Tuning a minibinder against Dictyostelium ubiquitin-fold modifier-conjugating enzyme 1

The surface this binder covers is a long helix, with hydrophobic side chains set among charged ones, plus a neighbouring strand and loop. It belongs to ubiquitin-fold modifier-conjugating enzyme 1 from Dictyostelium discoideum, and the binder is a three-helix miniprotein of 68 residues. Every structure and every effect on binding here is computed by a prediction model rather than measured.

Target sequence: MDNHTKQTVQQIPLLTVKAGPRDGDKWIDRLKEEYQALIKYVEINKKADNDWFNIESNPLGTRWQGKCWYIYNFKKYEFDLEFDMPVTYPETAPEIAIPELDGKTEKMYRGGKICLTIHFKPLWSRNVPHFGIAHALALGLAPWLAAEVPHLVDNGIIKHKEDK

Starting binder: NEEGLSEEELSRKAYEFYFRLLKAFGVSIEDAEEDAEELAEAWLAARSGSREKHYEFFDLLRRIIERQ

Modelled complex:
């Protein structure tokens, strides 16, 4: 387990309820844990002056959307993000999409679904049901942005709002 | 699914959702009625995409939970 993964597991509360969107009251129990983990992660990021995302769910907790930010060369890049909770959640991690980047990078599947490293799915599977939405953001999306945004900017594929 | 819903319909659905969530946290029925209204309002405000509104929503939820 690398240092980033170890630090994430220490900072973000682990979840316990193994329930997905179709599990009635157990789904609400799972969402309780999801919100506890997100609250803690947001507090950590705010204190570190790294408030790099916001997300909100629909009124069922099954569809999430929001924004994320990455700073590169003194400019803050903003992206819309979205994901559905899979029917098999938490066995299957949510597939985070950045629709505005669809077709602009090889690190992406159809519909703007980000393509994570080959290590992510095994890491998620080994930790079921203890990883949740906050972990998918911290271990999936954050490293993806750090690897991909500099490439997209340097090759002129995306531009900052002020440079358009 | 939420496409085309009025603000009143979204507010009502958010209220029902957060009421159930707060009950799962052990909030009394009486407190949950008030707190879920407040959370639904904060949720609607956070949909603007403002980082400040997003933080205010999570901070409100944290404070409600910690009162228990």

The binder's first helix lays Phe17, Leu21 and Phe25 along target Leu31, Lys32, Tyr35 and Gln36. From the second, Trp43 rests on target Pro59 and hydrogen bonds to the backbone of target Ser57. The third sets His54 against the target strand, and Phe58 and Leu61 against target Tyr35 and Ile39. Each variant is built on the incumbent, the best design so far.

With S50D+H54Q+F58L applied, predicted binding is greatly reduced. In the incumbent, binder His54 hydrogen bonds to the backbone of target Ile55, and binder Phe58 covers target Tyr35, Leu38 and Ile39. Leucine may underfill that patch, but the variant has no reliable placement to check this against.

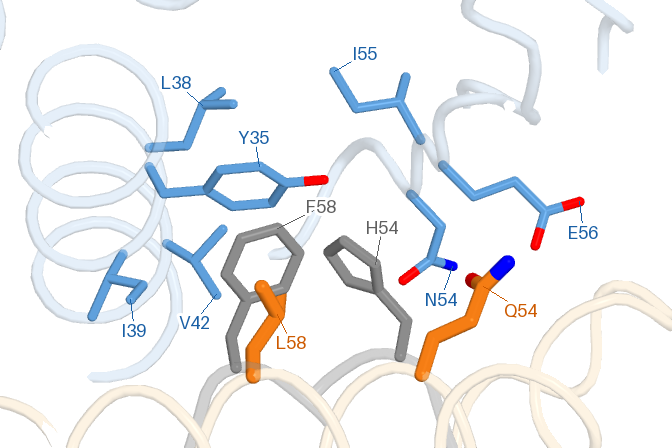
H54Q and F58L, old side chains gray and new ones orange, with target residues including Tyr35, Ile39 and Ile55 in blue. Each close-up shows one of several predicted models, with close polar atoms joined by dashes; the description keeps to bonds found in a majority of the models.

Given W43Y+R51E+R62M, the binder is predicted to fall far short of the incumbent. Its position becomes uncertain, so only the old contacts offer clues. Methionine cannot keep binder Arg62's salt bridge to target Glu43, tyrosine offers target Pro59 a smaller ring, and binder Glu51 could be repelled by target Asp51.

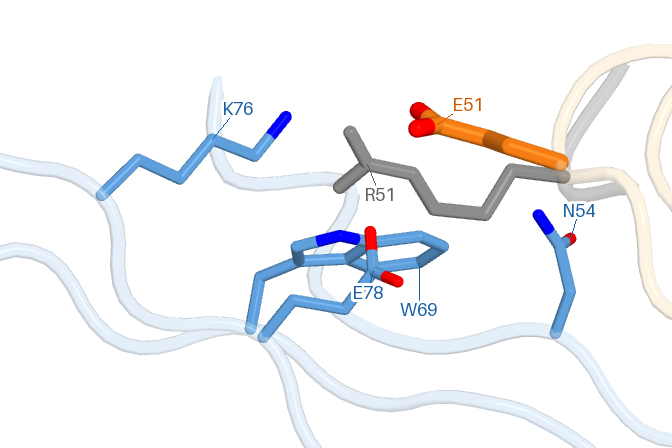
R51E near target Asn54, Trp69 and Lys76, with the old binder overlaid on the new pose.

The G4D+L5E+R51S+H54Q variant is likely to bind far less avidly than the incumbent. Binder positions 4 and 5 stay off the interface. Its Ser51 and Gln54 both hydrogen bond to target Asn54, but the old bonds to the backbone of target Asp51 and Ile55 disappear, which may be a poor trade.

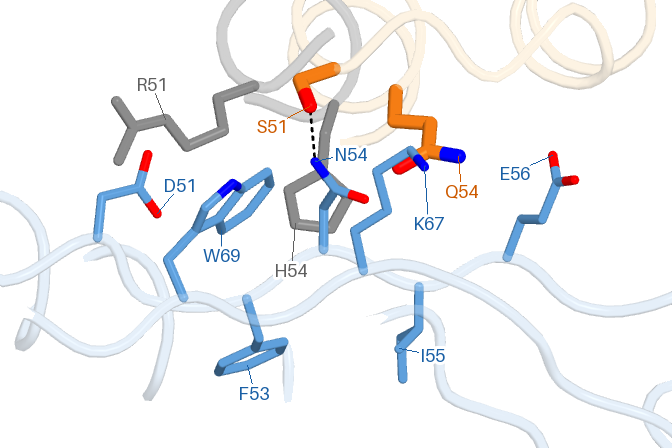
R51S and H54Q beside target Asp51, Asn54, Ile55 and Trp69.

Introducing R12E+S50N+R51S+Y55E leaves predicted affinity about unchanged, so the incumbent stays. Binder Glu55 trades tyrosine's packing on target Val42 and Lys46 for a salt bridge to that lysine, though it also approaches the negative target Asp51. Binder Ser51 only grazes the target, and positions 12 and 50 make no lasting contact. The binder's Arg51 therefore looks dispensable, at least in this combination.

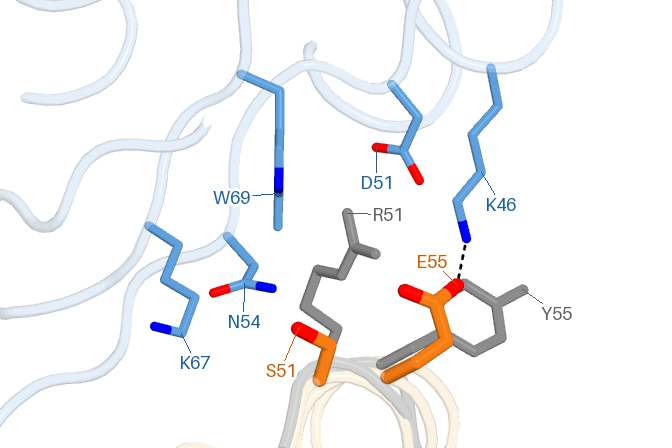
R51S and Y55E near target Lys46, Asp51 and Trp69, with the old binder overlaid on the new pose.

Carrying L21M+W43K+S50T, the binder is expected to attach far less firmly. No dependable pose emerges. Binder Leu21 normally nestles among target Leu31, Lys32 and Tyr35, while its Trp43 gives target Pro59 a flat aromatic face. Two flexible side chains plausibly hold these sites less well.

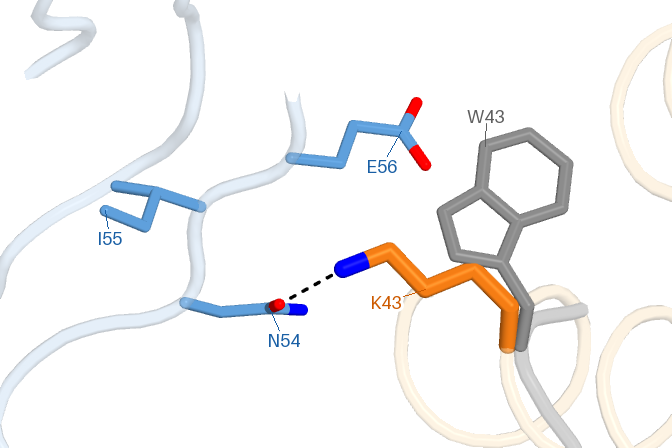
W43K near target Asn54, Ile55 and Glu56, with the old binder overlaid on the new pose.

With E33R+H54F+Y55L+L61M in place, modelled binding drops sharply. Binder Phe54 still lies against the target strand, but its ring cannot make histidine's hydrogen bond to target Ile55. Binder Leu55 touches target Asp51 instead of Val42 and Lys46, an awkward partner for a hydrophobic group. These seem likelier causes than binder Met61, which keeps leucine's partners, or Arg33, which has none on the target.

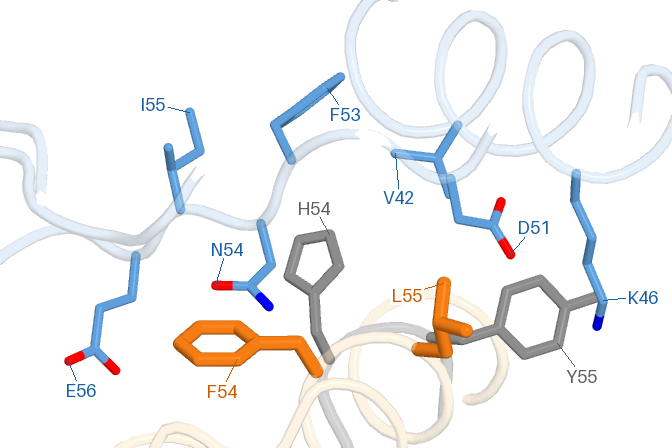
H54F and Y55L with target Val42, Lys46, Asp51 and Ile55.

With A14L+F25E, the binder is predicted to underperform the incumbent by a wide margin. It cannot be placed with confidence. Glutamate removes the ring that lies on target Lys32 and Gln36, and leucine adds bulk where binder Ala14 just brushes target Pro59. Either could be responsible.

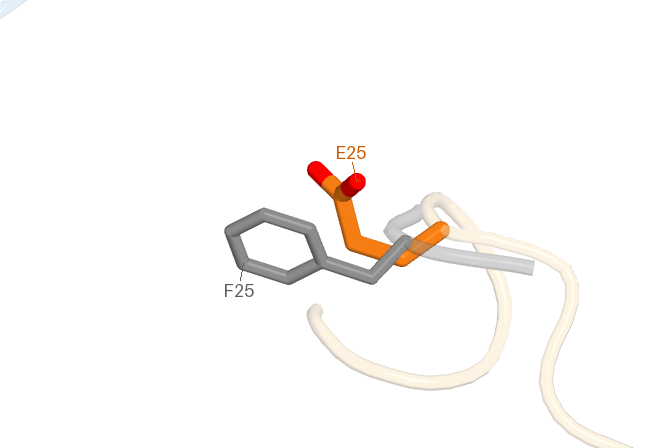
F25E, with the old binder overlaid on the new pose and no target residue near enough to draw.

The E2H+F17I+H54S variant is expected to bind much less avidly. Binder Phe17 spans two parts of the target, Leu31 and Tyr35 in the helix and Pro59 to Gly61 in the loop, whereas the shorter isoleucine reaches only Pro59 and Leu60. Binder Ser54 bonds to target Glu56 instead of the Ile55 backbone, and binder His2 keeps only target Asn58. Losing the bridge between helix and loop probably contributes.

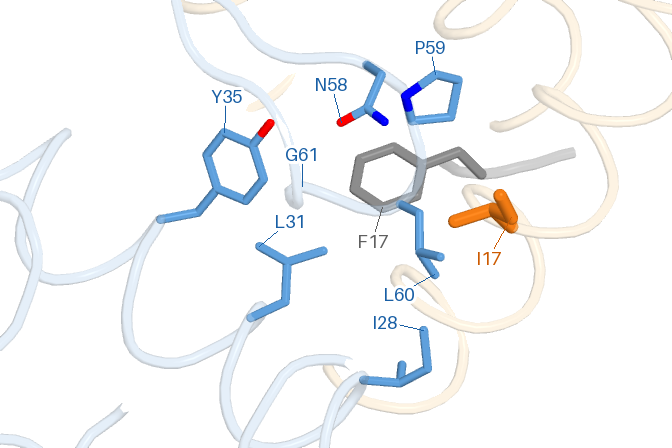
F17I among target Leu31, Tyr35, Pro59 and Leu60.

Introducing W43T+H54L+F58W greatly decreases computed affinity. Binder Trp58 retains phenylalanine's packing and adds a hydrogen bond to the backbone of target Ile55. However, binder Leu54 cannot make histidine's bond to that backbone, and the small Thr43 gives up both target Pro59 and the bond to target Ser57. Those losses may outweigh any benefit at position 58.

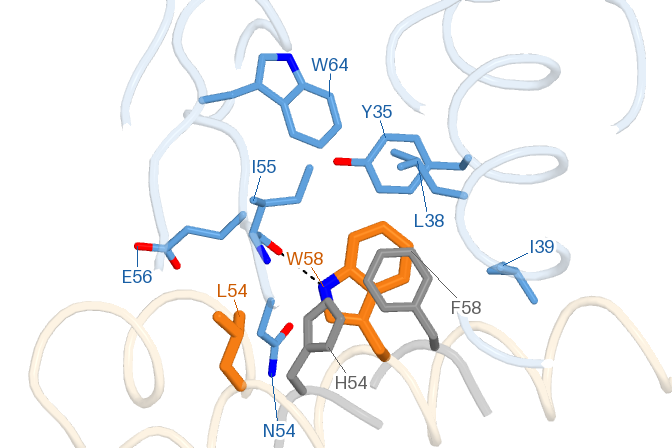
F58W and H54L with target Tyr35, Leu38, Ile55 and Trp64.

Carrying E2D+W43Y+H54Q+I65L, the binder is predicted to hold on far more weakly. There is no trustworthy pose to inspect. Binder Glu2 lies in a loop and Ile65 only skims target Ile39, so I would suspect the simultaneous replacement of Trp43 and His54, both of which hydrogen bond to the target strand.

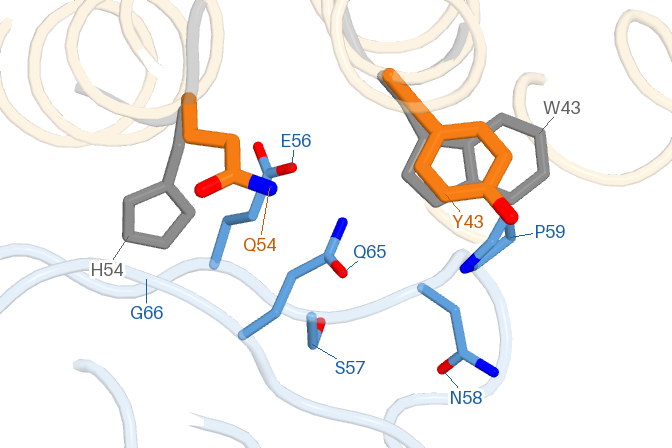
H54Q and W43Y near target Glu56, Ser57 and Pro59, with the old binder overlaid on the new pose.

With A14Y+Y18I+F25Q+R51S applied, predicted binding is much weaker. The pose is again unresolved. Isoleucine cannot reproduce binder Tyr18's hydrogen bond to target Tyr35, glutamine takes away the aromatic cover of target Lys32, and a tyrosine at binder position 14 may crowd target Pro59.

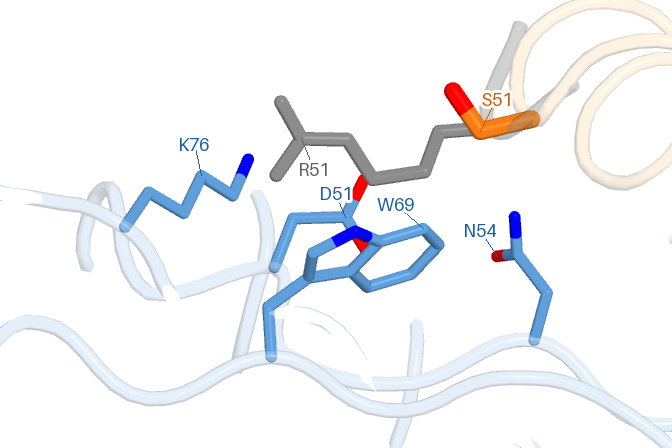
R51S with target Asp51, Asn54, Trp69 and Lys76.

Given Y18F+S50D+F58Y, the binder is predicted to outperform the incumbent, and all three replacements carry forward. Binder Tyr58 keeps its ring on target Tyr35, Leu38 and Ile39 and adds a hydrogen bond to the backbone of target Ile55. Tyrosine suits a hydrophobic patch with a backbone polar group at its edge, making this an attractive explanation, though it is not tested alone. Binder Asp50 hardly meets the target, and Phe18 drops the bond to target Tyr35, which is apparently expendable.

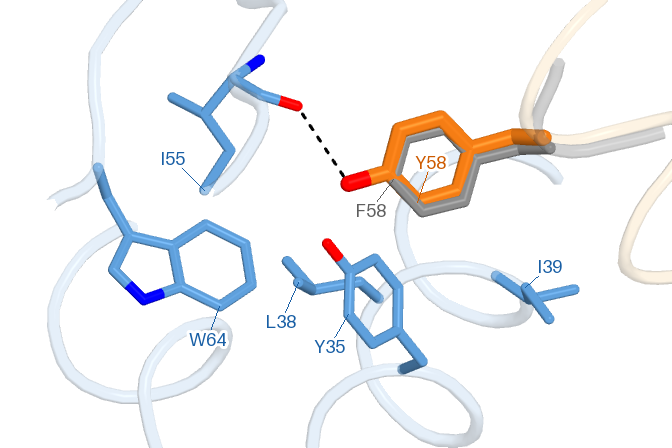
F58Y with target Tyr35, Leu38, Ile39 and Ile55.

The D31E+R51S+H54Q+Y58F variant is likely to bind far less avidly than the new incumbent. Binder positions 54 and 58 both lose their hydrogen bonds to the backbone of target Ile55, and Ser51 loses arginine's salt bridge to target Asp51. Binder position 31 stays clear of the target. Since R51S is tolerated in an earlier variant, releasing the strand seems the larger problem.

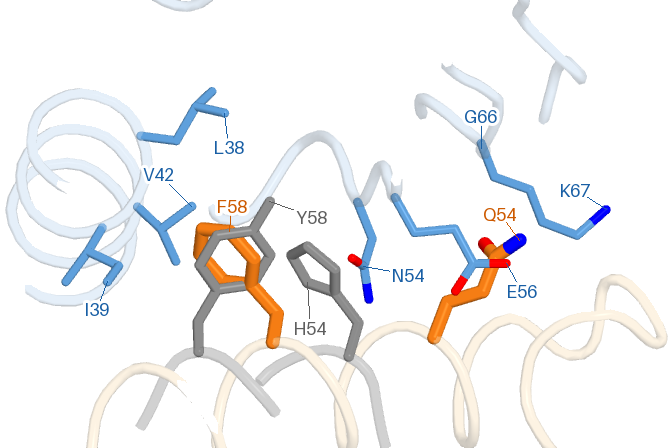
Y58F and H54Q with target Leu38, Ile39, Val42 and Asn54.

Introducing A14G+E33R increases predicted affinity, and this becomes the incumbent. Binder Gly14, like alanine, only brushes target Pro59, and binder Arg33 makes no stable contact, but the binder's Leu10 now settles on that proline. Removing a methyl group might let the first helix sit closer, although the contacts do not establish why the pair helps.

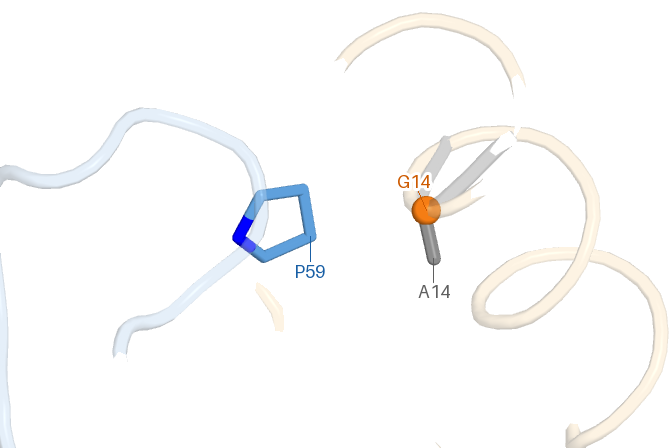
A14G beside target Pro59.

Carrying G4N+K23R+K53A+L61F, the binder is expected to attach slightly more firmly, and all four replacements are kept. Of these, only position 61 steadily touches the target, meeting its Tyr35 and Ile39 both before and after. A larger aromatic side chain may cover that hydrophobic surface a little better, though the other three could act indirectly.

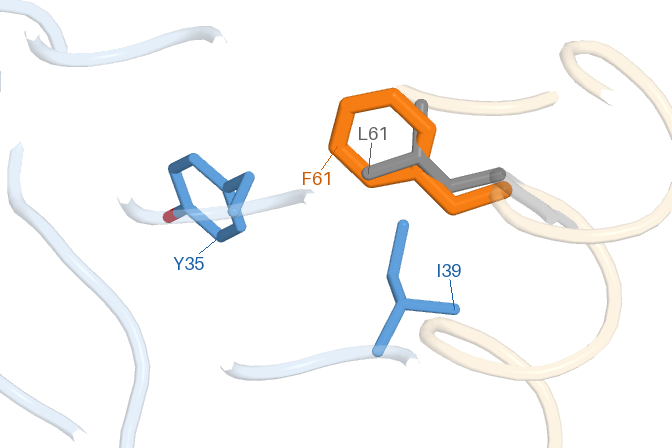
L61F against target Tyr35 and Ile39.

With H54Q+Y58F+F61L applied, modelled binding falls steeply. Binder Phe58 lacks the hydroxyl that bonds to target Ile55, and Leu61 puts a smaller group on target Tyr35 and Ile39. Binder Gln54 bonds to target Asn54 and the Ile55 backbone, but loses the bond that the incumbent's histidine now makes to target Glu56. A backbone bond from position 54 is apparently not enough by itself.

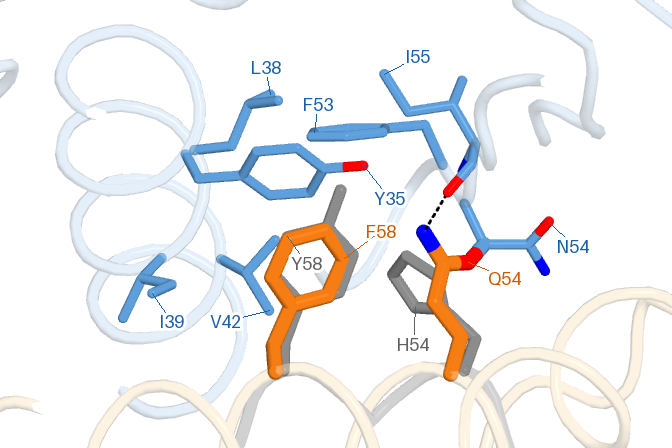
Y58F and H54Q with target Tyr35, Ile39, Asn54 and Ile55.

Given L5E+W43Y+R51S+Y55R, the binder is predicted to perform like the incumbent, which stays. Binder Tyr43 preserves the packing on target Pro59 and the backbone bond to target Ser57, suggesting that the earlier W43Y variants may suffer from their other replacements. As binder Ser51 lets go of target Asp51, Arg55 takes over the salt bridge, possibly compensating. Binder position 5 remains out of contact.

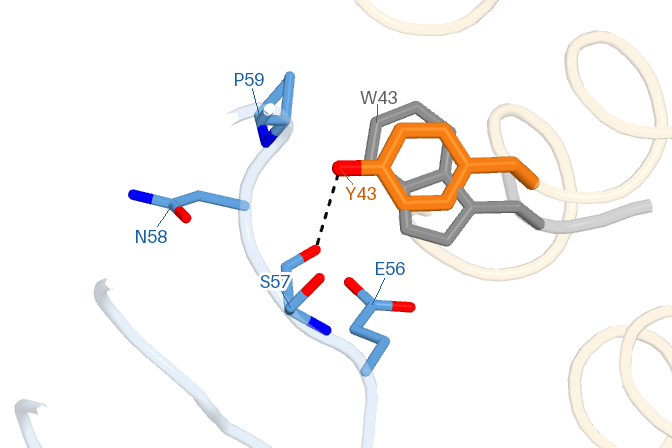
W43Y with target Glu56, Ser57, Asn58 and Pro59.

The F25S+G49H+R62V variant is expected to bind much less avidly than the incumbent. Binder Ser25 still touches target Lys32 but no longer Gln36, and binder Phe17 loses target Tyr35, Leu60 and Gly61, hinting that the first helix shifts. Binder His49 leans on target Lys67 and Val62 keeps target Ile39, so position 25 is the leading suspect.

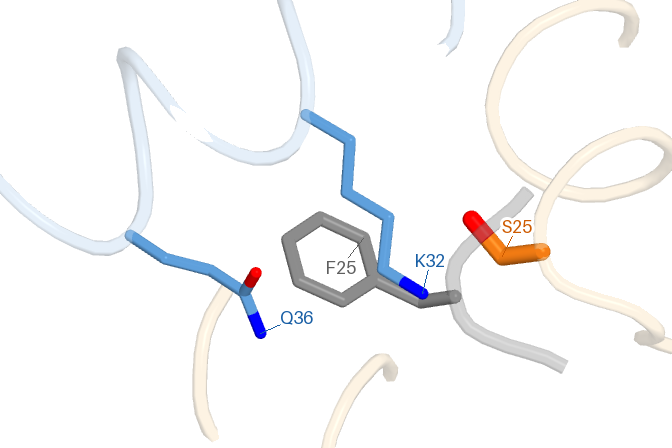
F25S beside target Lys32 and Gln36.

The best design overall is the start plus G4N+A14G+Y18F+K23R+E33R+S50D+K53A+F58Y+L61F. It is predicted to bind far better than the starting binder, with a confidently modelled interface.

Final binder: NEENLSEEELSRKGYEFFFRLLRAFGVSIEDAREDAEELAEAWLAARSGDREAHYEFYDLFRRIIERQ

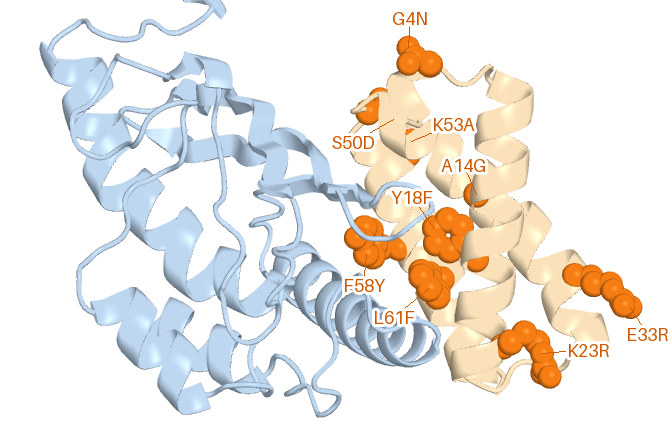
The whole final complex, with the target pale blue, the binder pale orange and side chains that differ from the start as orange spheres.

For this target, the predictions favor aromatic cover along its helix and hydrogen bonds to the adjacent strand. Tyrosine at binder position 58 supplies both, lying on target Tyr35, Leu38, Ile39 and Val42 while bonding to the Ile55 backbone. The binder's Phe17, Leu21, Phe25 and Phe61 extend the hydrophobic face. Its position 43 suits tryptophan or tyrosine, rings that can cover target Pro59 and also bond to target Ser57. Histidine is the safest choice at binder position 54, since every variant replacing it is predicted to be far worse. Binder positions 51 and 55 can accept some polar or charged alternatives, and position 18 can do without its hydroxyl.

The predictions argue against bulk at binder position 14, polar residues at 25, and giving up the ring at 17, 43 or 58. Because every variant combines several replacements, these preferences are inferences from recurring patterns and modelled contacts.